The target is the Coenzyme Q-binding protein COQ10 START domain-containing protein from Bacteroidota.

Its sequence: MRLDLQTPVAGDYRQVLARFDRSLFEQLTPPGAKVELVRFDGSHKGDVVHIRLHLPLLPAQDWVSHITDEGETEERAWFVDEGRQLPFFLRQWKHQHIVENRGASCVIIDRIDFGTPGWLPAFLLWPVLWAQFAFRKPVYRRVFGRT

Our starting antibody Fv: VH: EVKLEESGGGLVQPGGSMKLSCAASGFARNSRRMDWVRQSPEKGLEWVAEIRYTTGSYAIHYAESVKGRFTVSRDDSKSSVYLQMNSLRAEDTGIYYCSGANFEYWGQGTLVTVSA VL: QVVLTQSPGIMSASPGEKVTITCSASSSTPLLYWFQQKPGTSPKLWIYSKYPFDSGVPARFRGSGSGTSYSLTISRMEAEDAATYYCQQYVNHIYTFGGGTKLEIK

The two are predicted to dock like this:
Amino acid sequence: MRLDLQTPVAGDYRQVLARFDRSLFEQLTPPGAKVELVRFDGSHKGDVVHIRLHLPLLPAQDWVSHITDEGETEERAWFVDEGRQLPFFLRQWKHQHIVENRGASCVIIDRIDFGTPGWLPAFLLWPVLWAQFAFRKPVYRRVFGRT
Amino acid sequence: EVKLEESGGGLVQPGGSMKLSCAASGFARNSRRMDWVRQSPEKGLEWVAEIRYTTGSYAIHYAESVKGRFTVSRDDSKSSVYLQMNSLRAEDTGIYYCSGANFEYWGQGTLVTVSA
Amino acid sequence: QVVLTQSPGIMSASPGEKVTITCSASSSTPLLYWFQQKPGTSPKLWIYSKYPFDSGVPARFRGSGSGTSYSLTISRMEAEDAATYYCQQYVNHIYTFGGGTKLEIK
């Protein structure tokens, strides 16, 4: 199942993507979420990001993503993370971080493909994930500027 | 296409010094992680060092066996990574590989022989 | 520091046989990777934890295990699978390789 959220921001698309670093990652964590950052290599192909989710009434959940692709053209810059170890409610995770060129401004695209285990219909998780990633929009606008 | 090419290997006496170079090309973005890995018939593969860009500087880590004797550095304007090896020992003999993107890409290696 | 112990050091298998190579870690590790190396070539990243790295890795290869005990399985041995296999892990900025397992075709 897919989520596709777009956020127009100010600035050059190459420099916007280059600022997808540890500092931005920490700011994108929703308030009240208990996330432990175990490993953060960066956003280049081969990099590993390991977080530990602390959910109420559950054991800590490991989420390990690998950066599997990256690129840049005159129209966009991107990197892709894919889940290699996922929380119990996810079976598949692919997150494309795309910044599209709009000249003096750009658009940040969060494109997420996810799958759930057979006991959890994906359409039930979709609104929850949408809300979590919609939180990123005001953070992006604050960090990079409004158009 | 990503390409890694090591150079600077050769014969050196124990206690000597040598500097290896790795020329990198074809990566989509700069500021990537680079690693040195060596291989010998006796020990197989052995990770040596990493260097990556972080927050306006470099994060650098070494295997315990080479700490204090080896220094890794990089020059991103030349797309190059270097390994300065000092106080060389016979057990440092092996093929030295440059590797990128968390071991997804490897060069062909350069042979270092430390022999009296 | 984590030590990775591979077993066996050398083994042979006939075409079509199931092959299992083990890697034991001295302490628990969340992820373990596998590399393939043929003579005269550089190592290749082969298995991400449990799965082939990319489409160039035959689907007959699988990793398994957790904690301190891991294995690489080839469901049906083929002649091209003859190579040396290394396990690898990461803990606190340090990478460690296993000693390797040389797999030969009978």

All structures and outcomes here come from computed predictions, not from measurements.

We begin, numbering each chain sequentially, with VH tyrosine 105 to arginine and VL tyrosine 33 to arginine. The prediction suggests poorer binding than for the parent, our best design so far. The tyrosines hydrogen-bond to target Lys45 and His66, respectively, and the variant cannot be placed reliably. Positive charge may be unwelcome beside those residues.

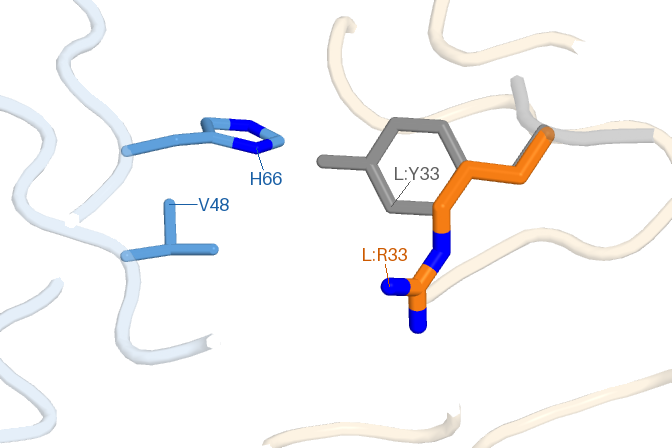
VL tyrosine 33 to arginine, overlaid on the parent's pose near target Val48 and His66, with the old side chain gray, the new orange and the target blue. Throughout, dashed lines are the polar contacts of just the one model drawn; the text follows the consensus of the predictions, so the two can differ.

With VH serine 31 to asparagine, VH glycine 56 to asparagine and VL proline 30 to alanine, predicted binding appears enhanced. Both VH positions previously lack a steady partner; now VH Asn31 rests against target His44 and VH Asn56 grazes target Asp41. VL Ala30 trades packing against target His50 for several glancing contacts. We cannot apportion the credit, and all three carry forward.

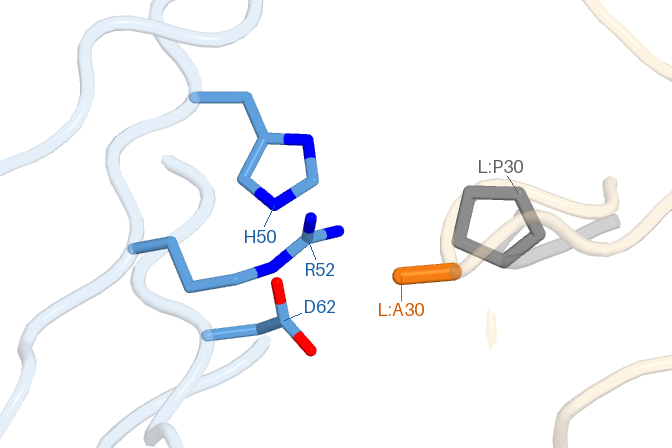
VL proline 30 to alanine, near target His50, Arg52 and Asp62.

Next come VH arginine 33 to phenylalanine, VH phenylalanine 103 to tyrosine and VL leucine 31 to glutamate. The predicted outcome is a gain of affinity, giving a new parent. VH Phe33 replaces a salt bridge to target Asp41 with packing, and removes a positive charge near target Arg39. VL Glu31 retains the leucine's packing against target His50 and Val64, adding a hydrogen bond to that histidine and a salt bridge to target Arg39. VH position 103 makes no lasting contact either way. Better charge balance plausibly helps, though neighboring contacts also rearrange.

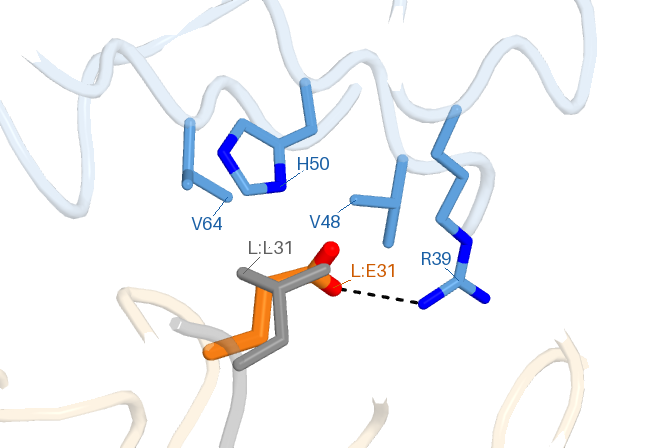
VL leucine 31 to glutamate, among target Arg39, Val48, His50 and Val64.

Take VH asparagine 56 to leucine and VH asparagine 102 to glutamate: modelled binding deteriorates sharply. In the parent, VH Asn56 hydrogen-bonds to the backbone of target Phe40, while VH Asn102, in CDR-H3, bonds to target Arg39, Asp41 and the Gly46 backbone. The variant has no dependable pose. An amide both donates and accepts hydrogen bonds, which neither replacement can match.

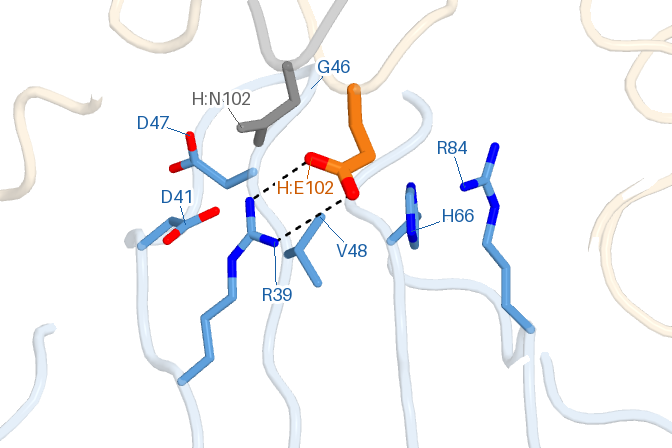
VH asparagine 102 to glutamate, with target residues including Arg39, Asp41 and Gly46.

Evaluating VH asparagine 30 to serine, VH phenylalanine 33 to aspartate and VH arginine 52 to tyrosine suggests much poorer binding. With no trustworthy complex predicted, we reason from the parent, where VH Asn30 only brushes target Glu70. Target Asp41 would lose its salt bridge with VH Arg52 and face an acid where VH Phe33 packs, probably a repulsive arrangement.

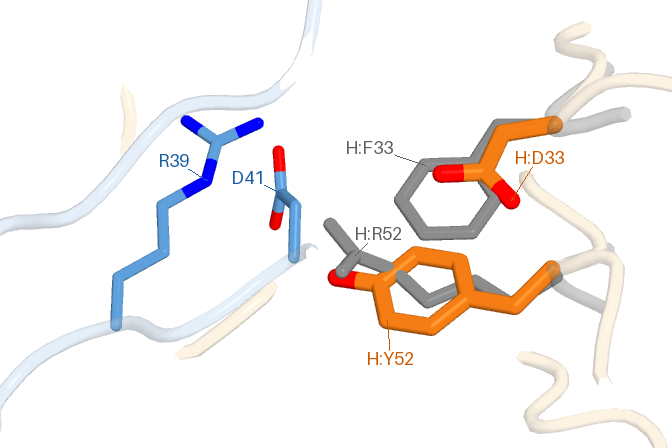
VH arginine 52 to tyrosine and phenylalanine 33 to aspartate, overlaid on the parent's pose beside target Arg39 and Asp41.

With VH tyrosine 53 to lysine and VH threonine 54 to lysine, computed binding appears stronger, and we keep both. Neither original residue holds the target steadily. VH Lys53 now forms a salt bridge with target Asp47 and a hydrogen bond to the target's Asp41 backbone, while VH Lys54 stays unengaged. Matching CDR-H2 to this acidic patch may outweigh the backbone bonds lost from VH Thr55 and Asn56.

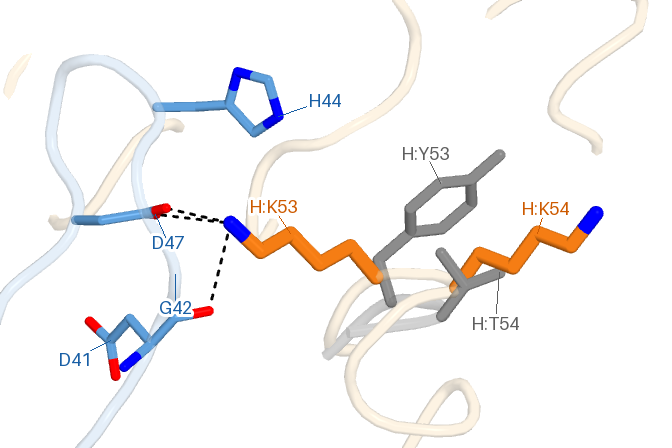
VH tyrosine 53 and threonine 54, each to lysine, near target Asp41, Gly42, His44 and Asp47.

For VH arginine 32 to histidine, VH threonine 55 to serine and VL phenylalanine 53 to histidine, the prediction is essentially no change in affinity, so the parent stays. VH His32 gives up a salt bridge to target Glu70 and a bond to the target's Lys45 backbone. VH Ser55 remains unengaged, and VL His53 just reaches target Arg84. The arginine's contacts seem dispensable, unless the other mutations compensate.

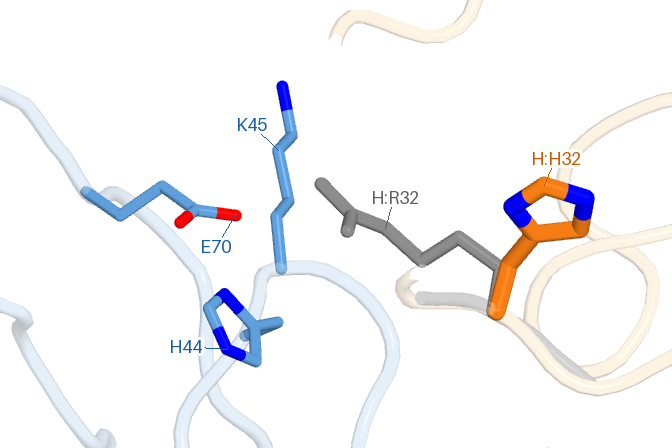
VH arginine 32 to histidine, near target His44, Lys45 and Glu70.

Now VL serine 49 to glutamate, VL tyrosine 51 to glycine and VL tyrosine 95 to proline: predicted binding falls below the parent's. Each loses a hydrogen bond, respectively to target Gln85, the Arg91 backbone and Arg39. The glycine also forfeits packing against target Arg84. Any of these losses could contribute.

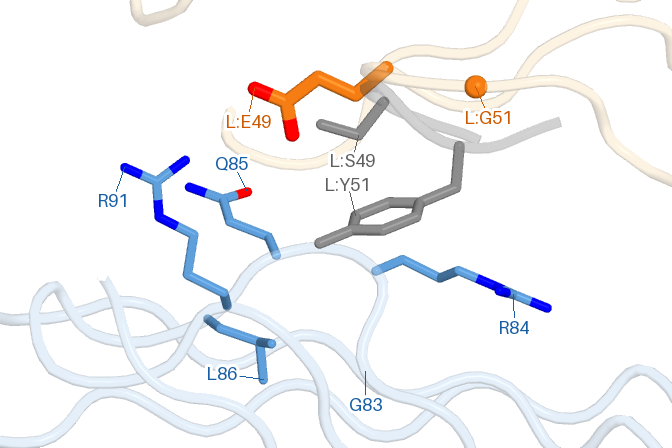
VL tyrosine 51 to glycine and serine 49 to glutamate, near target Arg84, Gln85 and Arg91.

Modelling VH arginine 32 to histidine, VL alanine 30 to isoleucine and VL tyrosine 51 to asparagine suggests better binding, and this becomes the parent. Where the alanine packs only against target Asp62, the larger VL Ile30 also reaches target His50, and its backbone bonds to target Gln85. VH His32 and VL Asn51 lose their predecessors' contacts, but VL Tyr48 gains contacts with target Val64 and Gln85, and the VL Phe53 backbone bonds to target Arg84. VL may be settling better against the target's strands.

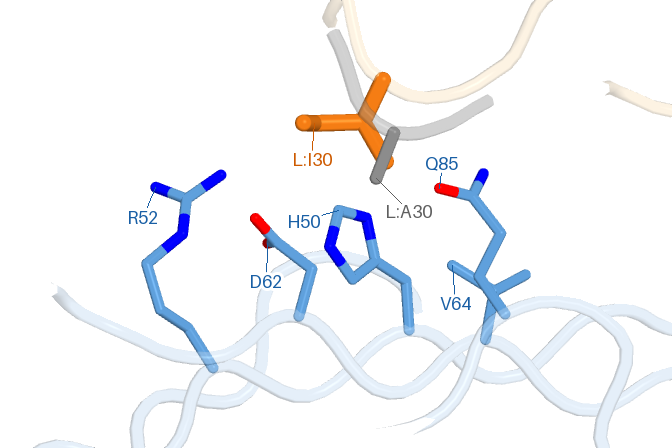
VL alanine 30 to isoleucine, among target His50, Arg52, Asp62, Val64 and Gln85.

In the presence of VL tyrosine 33 to arginine, VL phenylalanine 53 to aspartate and VL tyrosine 90 to isoleucine, predicted binding is greatly diminished. No reliable pose emerges. In the parent, VL Phe53 lies against target Arg84, VL Tyr90 lies against target Arg39, and VL Tyr33 skims the latter. Aromatic rings suit arginine's flat charged group, so removing them, while adding positive charge near target Arg39, is a plausible cause.

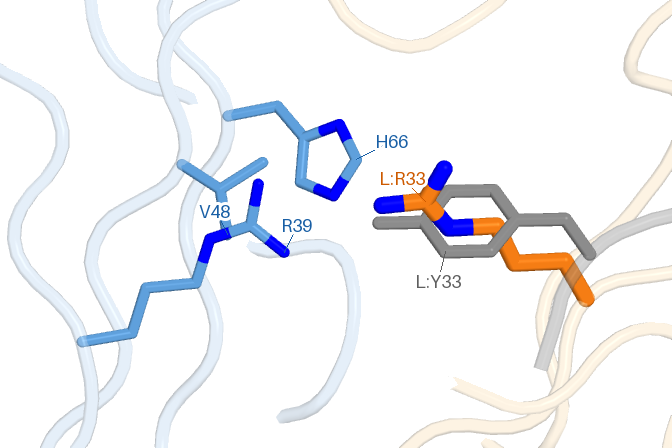
VL tyrosine 33 to arginine, near target Arg39, Val48 and His66.

The next step pairs VH glutamate 104 to proline with VL tyrosine 90 to arginine. The predicted outcome is a large loss of affinity. The proline abolishes a salt bridge to target Lys45. VL Arg90 still packs against target Arg39, but now brings like charges together. Both mutations look electrostatically unfavorable.

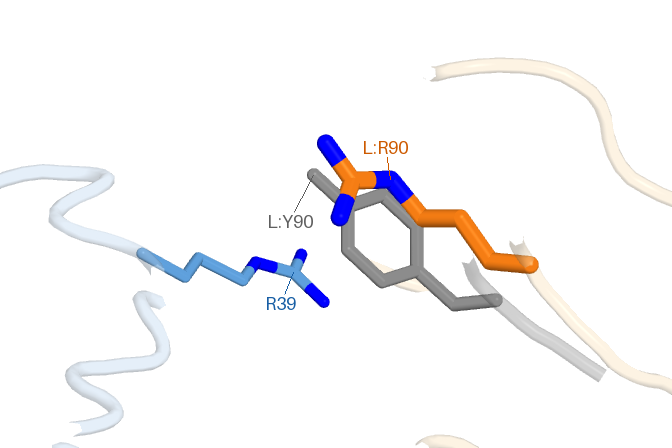
VL tyrosine 90 to arginine, beside target Arg39.

Consider VH threonine 55 to serine, VL isoleucine 30 to proline and VL phenylalanine 53 to histidine: modelled binding weakens. VH Ser55 merely brushes target Asp41. VL Pro30 still packs but lacks the backbone bond to target Gln85, and VL His53 nearly lets go of target Arg84. That histidine featured in a neutral step earlier, but VL Phe53 now has contacts to lose, which may explain the difference.

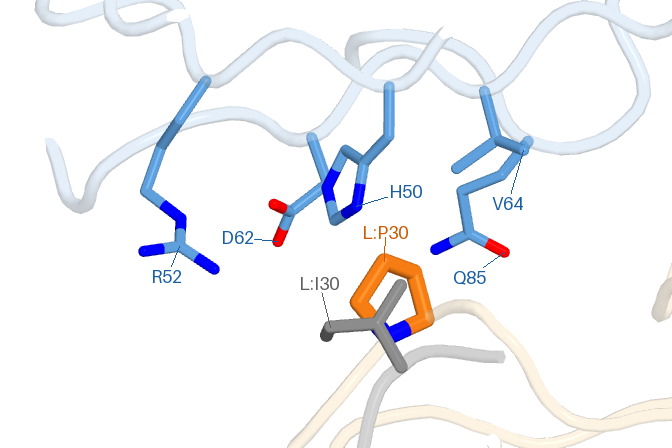
VL isoleucine 30 to proline, among target His50, Asp62, Val64 and Gln85.

Assessing VL glutamate 31 to glutamine, VL tyrosine 48 to arginine and VL tyrosine 95 to alanine points to far poorer predicted binding. The variant's placement is uncertain. Glutamine cannot keep the salt bridge to target Arg39, which VL Tyr95 only grazes. The framework residue VL Tyr48 nestles against target Val64, His66 and Arg84, where an arginine would probably meet repulsion.

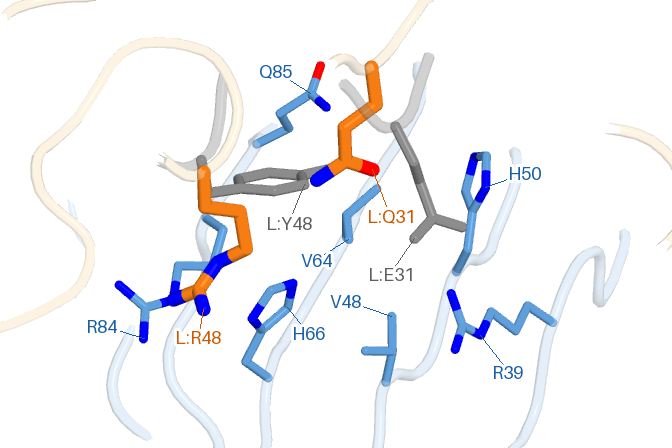
VL tyrosine 48 to arginine and glutamate 31 to glutamine, overlaid on the parent's pose near target Arg39, Val64, His66 and Arg84.

With VH phenylalanine 33 to glycine, VL isoleucine 30 to proline and VL glutamate 31 to leucine, computed binding appears much reduced. Glycine loses the packing against target Asp41, and leucine swaps the salt bridge to target Arg39 for packing against target His50, Val64 and Gln85. Here VL Pro30 preserves the isoleucine's contacts, backbone bond included, so suspicion falls more on the other mutations, though neither is isolated.

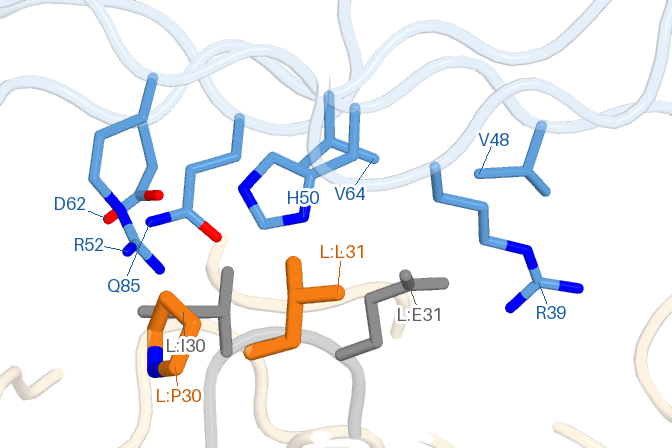
VL isoleucine 30 to proline and glutamate 31 to leucine, near target Arg39, His50, Val64 and Gln85.

For VH threonine 55 to serine, VH alanine 101 to isoleucine and VL phenylalanine 53 to tyrosine, the prediction is a steep drop in affinity. VH Ser55 finds no steady partner, and VL Tyr53 retains only a light touch on target Arg84. VH Ile101 presses against target Lys45, which alanine scarcely reaches, while VH Asn102 loses its hydrogen bonds to the target. The extra bulk may displace that neighbor.

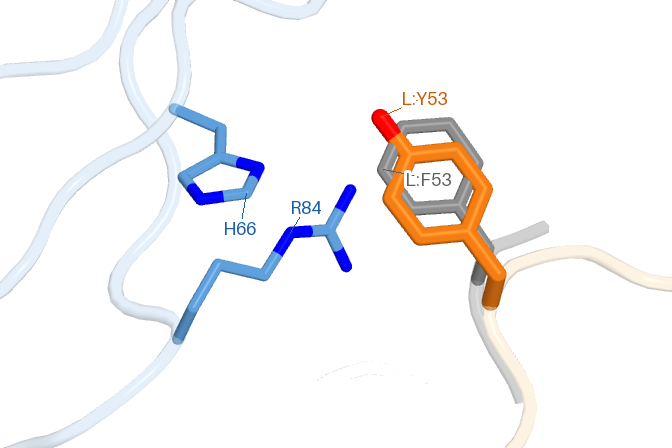
VL phenylalanine 53 to tyrosine, beside target His66 and Arg84.

Now VH arginine 52 to glutamate, VH asparagine 102 to alanine and VH glutamate 104 to tyrosine: predicted binding deteriorates severely. The salt bridges to target Asp41 and Lys45 disappear, along with the asparagine's hydrogen bonds. VH Ala102 and Tyr104 instead pack around target Lys45 and Gly46, apparently a poor substitute on such a polar surface.

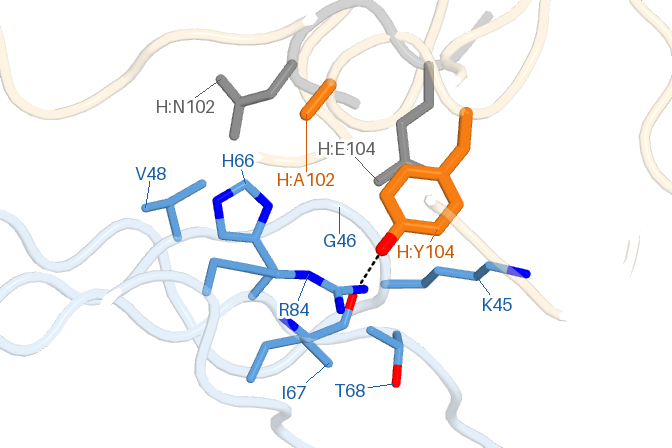
VH glutamate 104 to tyrosine and asparagine 102 to alanine, with target residues including Lys45, Gly46 and Val48.

Modelling VL tyrosine 33 to valine and VL serine 49 to tryptophan suggests poorer binding. Valine loses faint contacts with target Arg39, Val48 and His66. Tryptophan packs against target Gln85, which serine only skims, but VL Tyr48 loses its hydrogen bond there, perhaps through crowding.

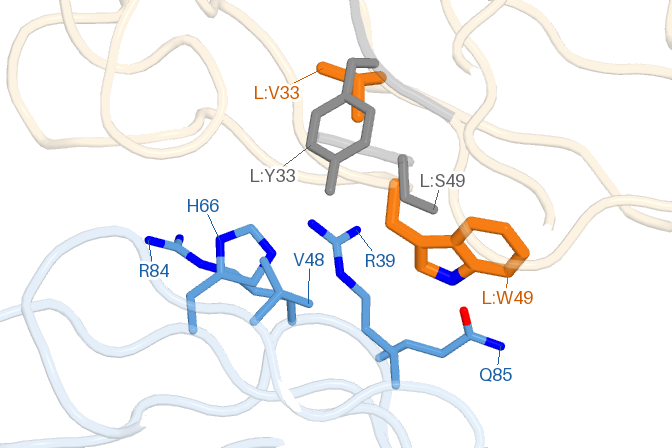
VL serine 49 to tryptophan and tyrosine 33 to valine, near target Arg39, His66 and Gln85.

Our best design is therefore the parent from the step that introduces VL Ile30: VH: EVKLEESGGGLVQPGGSMKLSCAASGFARNNHFMDWVRQSPEKGLEWVAEIRKKTNSYAIHYAESVKGRFTVSRDDSKSSVYLQMNSLRAEDTGIYYCSGANYEYWGQGTLVTVSA VL: QVVLTQSPGIMSASPGEKVTITCSASSSTIELYWFQQKPGTSPKLWIYSKNPFDSGVPARFRGSGSGTSYSLTISRMEAEDAATYYCQQYVNHIYTFGGGTKLEIK

It carries VH Asn31, His32, Phe33, Lys53, Lys54, Asn56 and Tyr103, with VL Ile30, Glu31 and Asn51. Its interface is confidently modelled, and it is predicted to bind far better than the start.

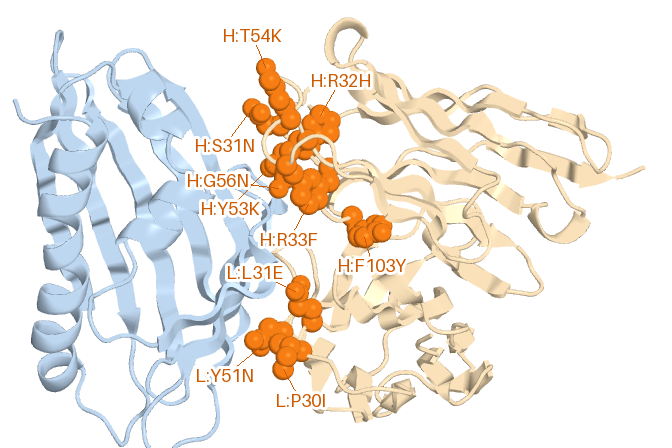
The final complex, with the target pale blue, the binder pale orange and side chains that differ from the start as orange spheres.

So what does this target want? Around target Arg39, the predictions favor an acid at VL 31, an aromatic ring at VL 90 and a compact amide at VH 102. Facing target Asp41 and Asp47, they favor positive side chains at VH 52 and 53, with phenylalanine at VH 33. Target Lys45 is best served by glutamate at VH 104 and tyrosine at VH 105. Along the target's strands, they favor isoleucine at VL 30 against target His50 and Asp62, and tyrosine at VL 48 and phenylalanine at VL 53 against target Arg84.

The predictions discourage extra positive charge near target Arg39, Lys45 or Arg84, acids beside target Asp41, bulk at VH 101 or VL 49, and trading the CDR-H3 polar contacts for packing. Because every step combines mutations, each of these preferences remains an inference.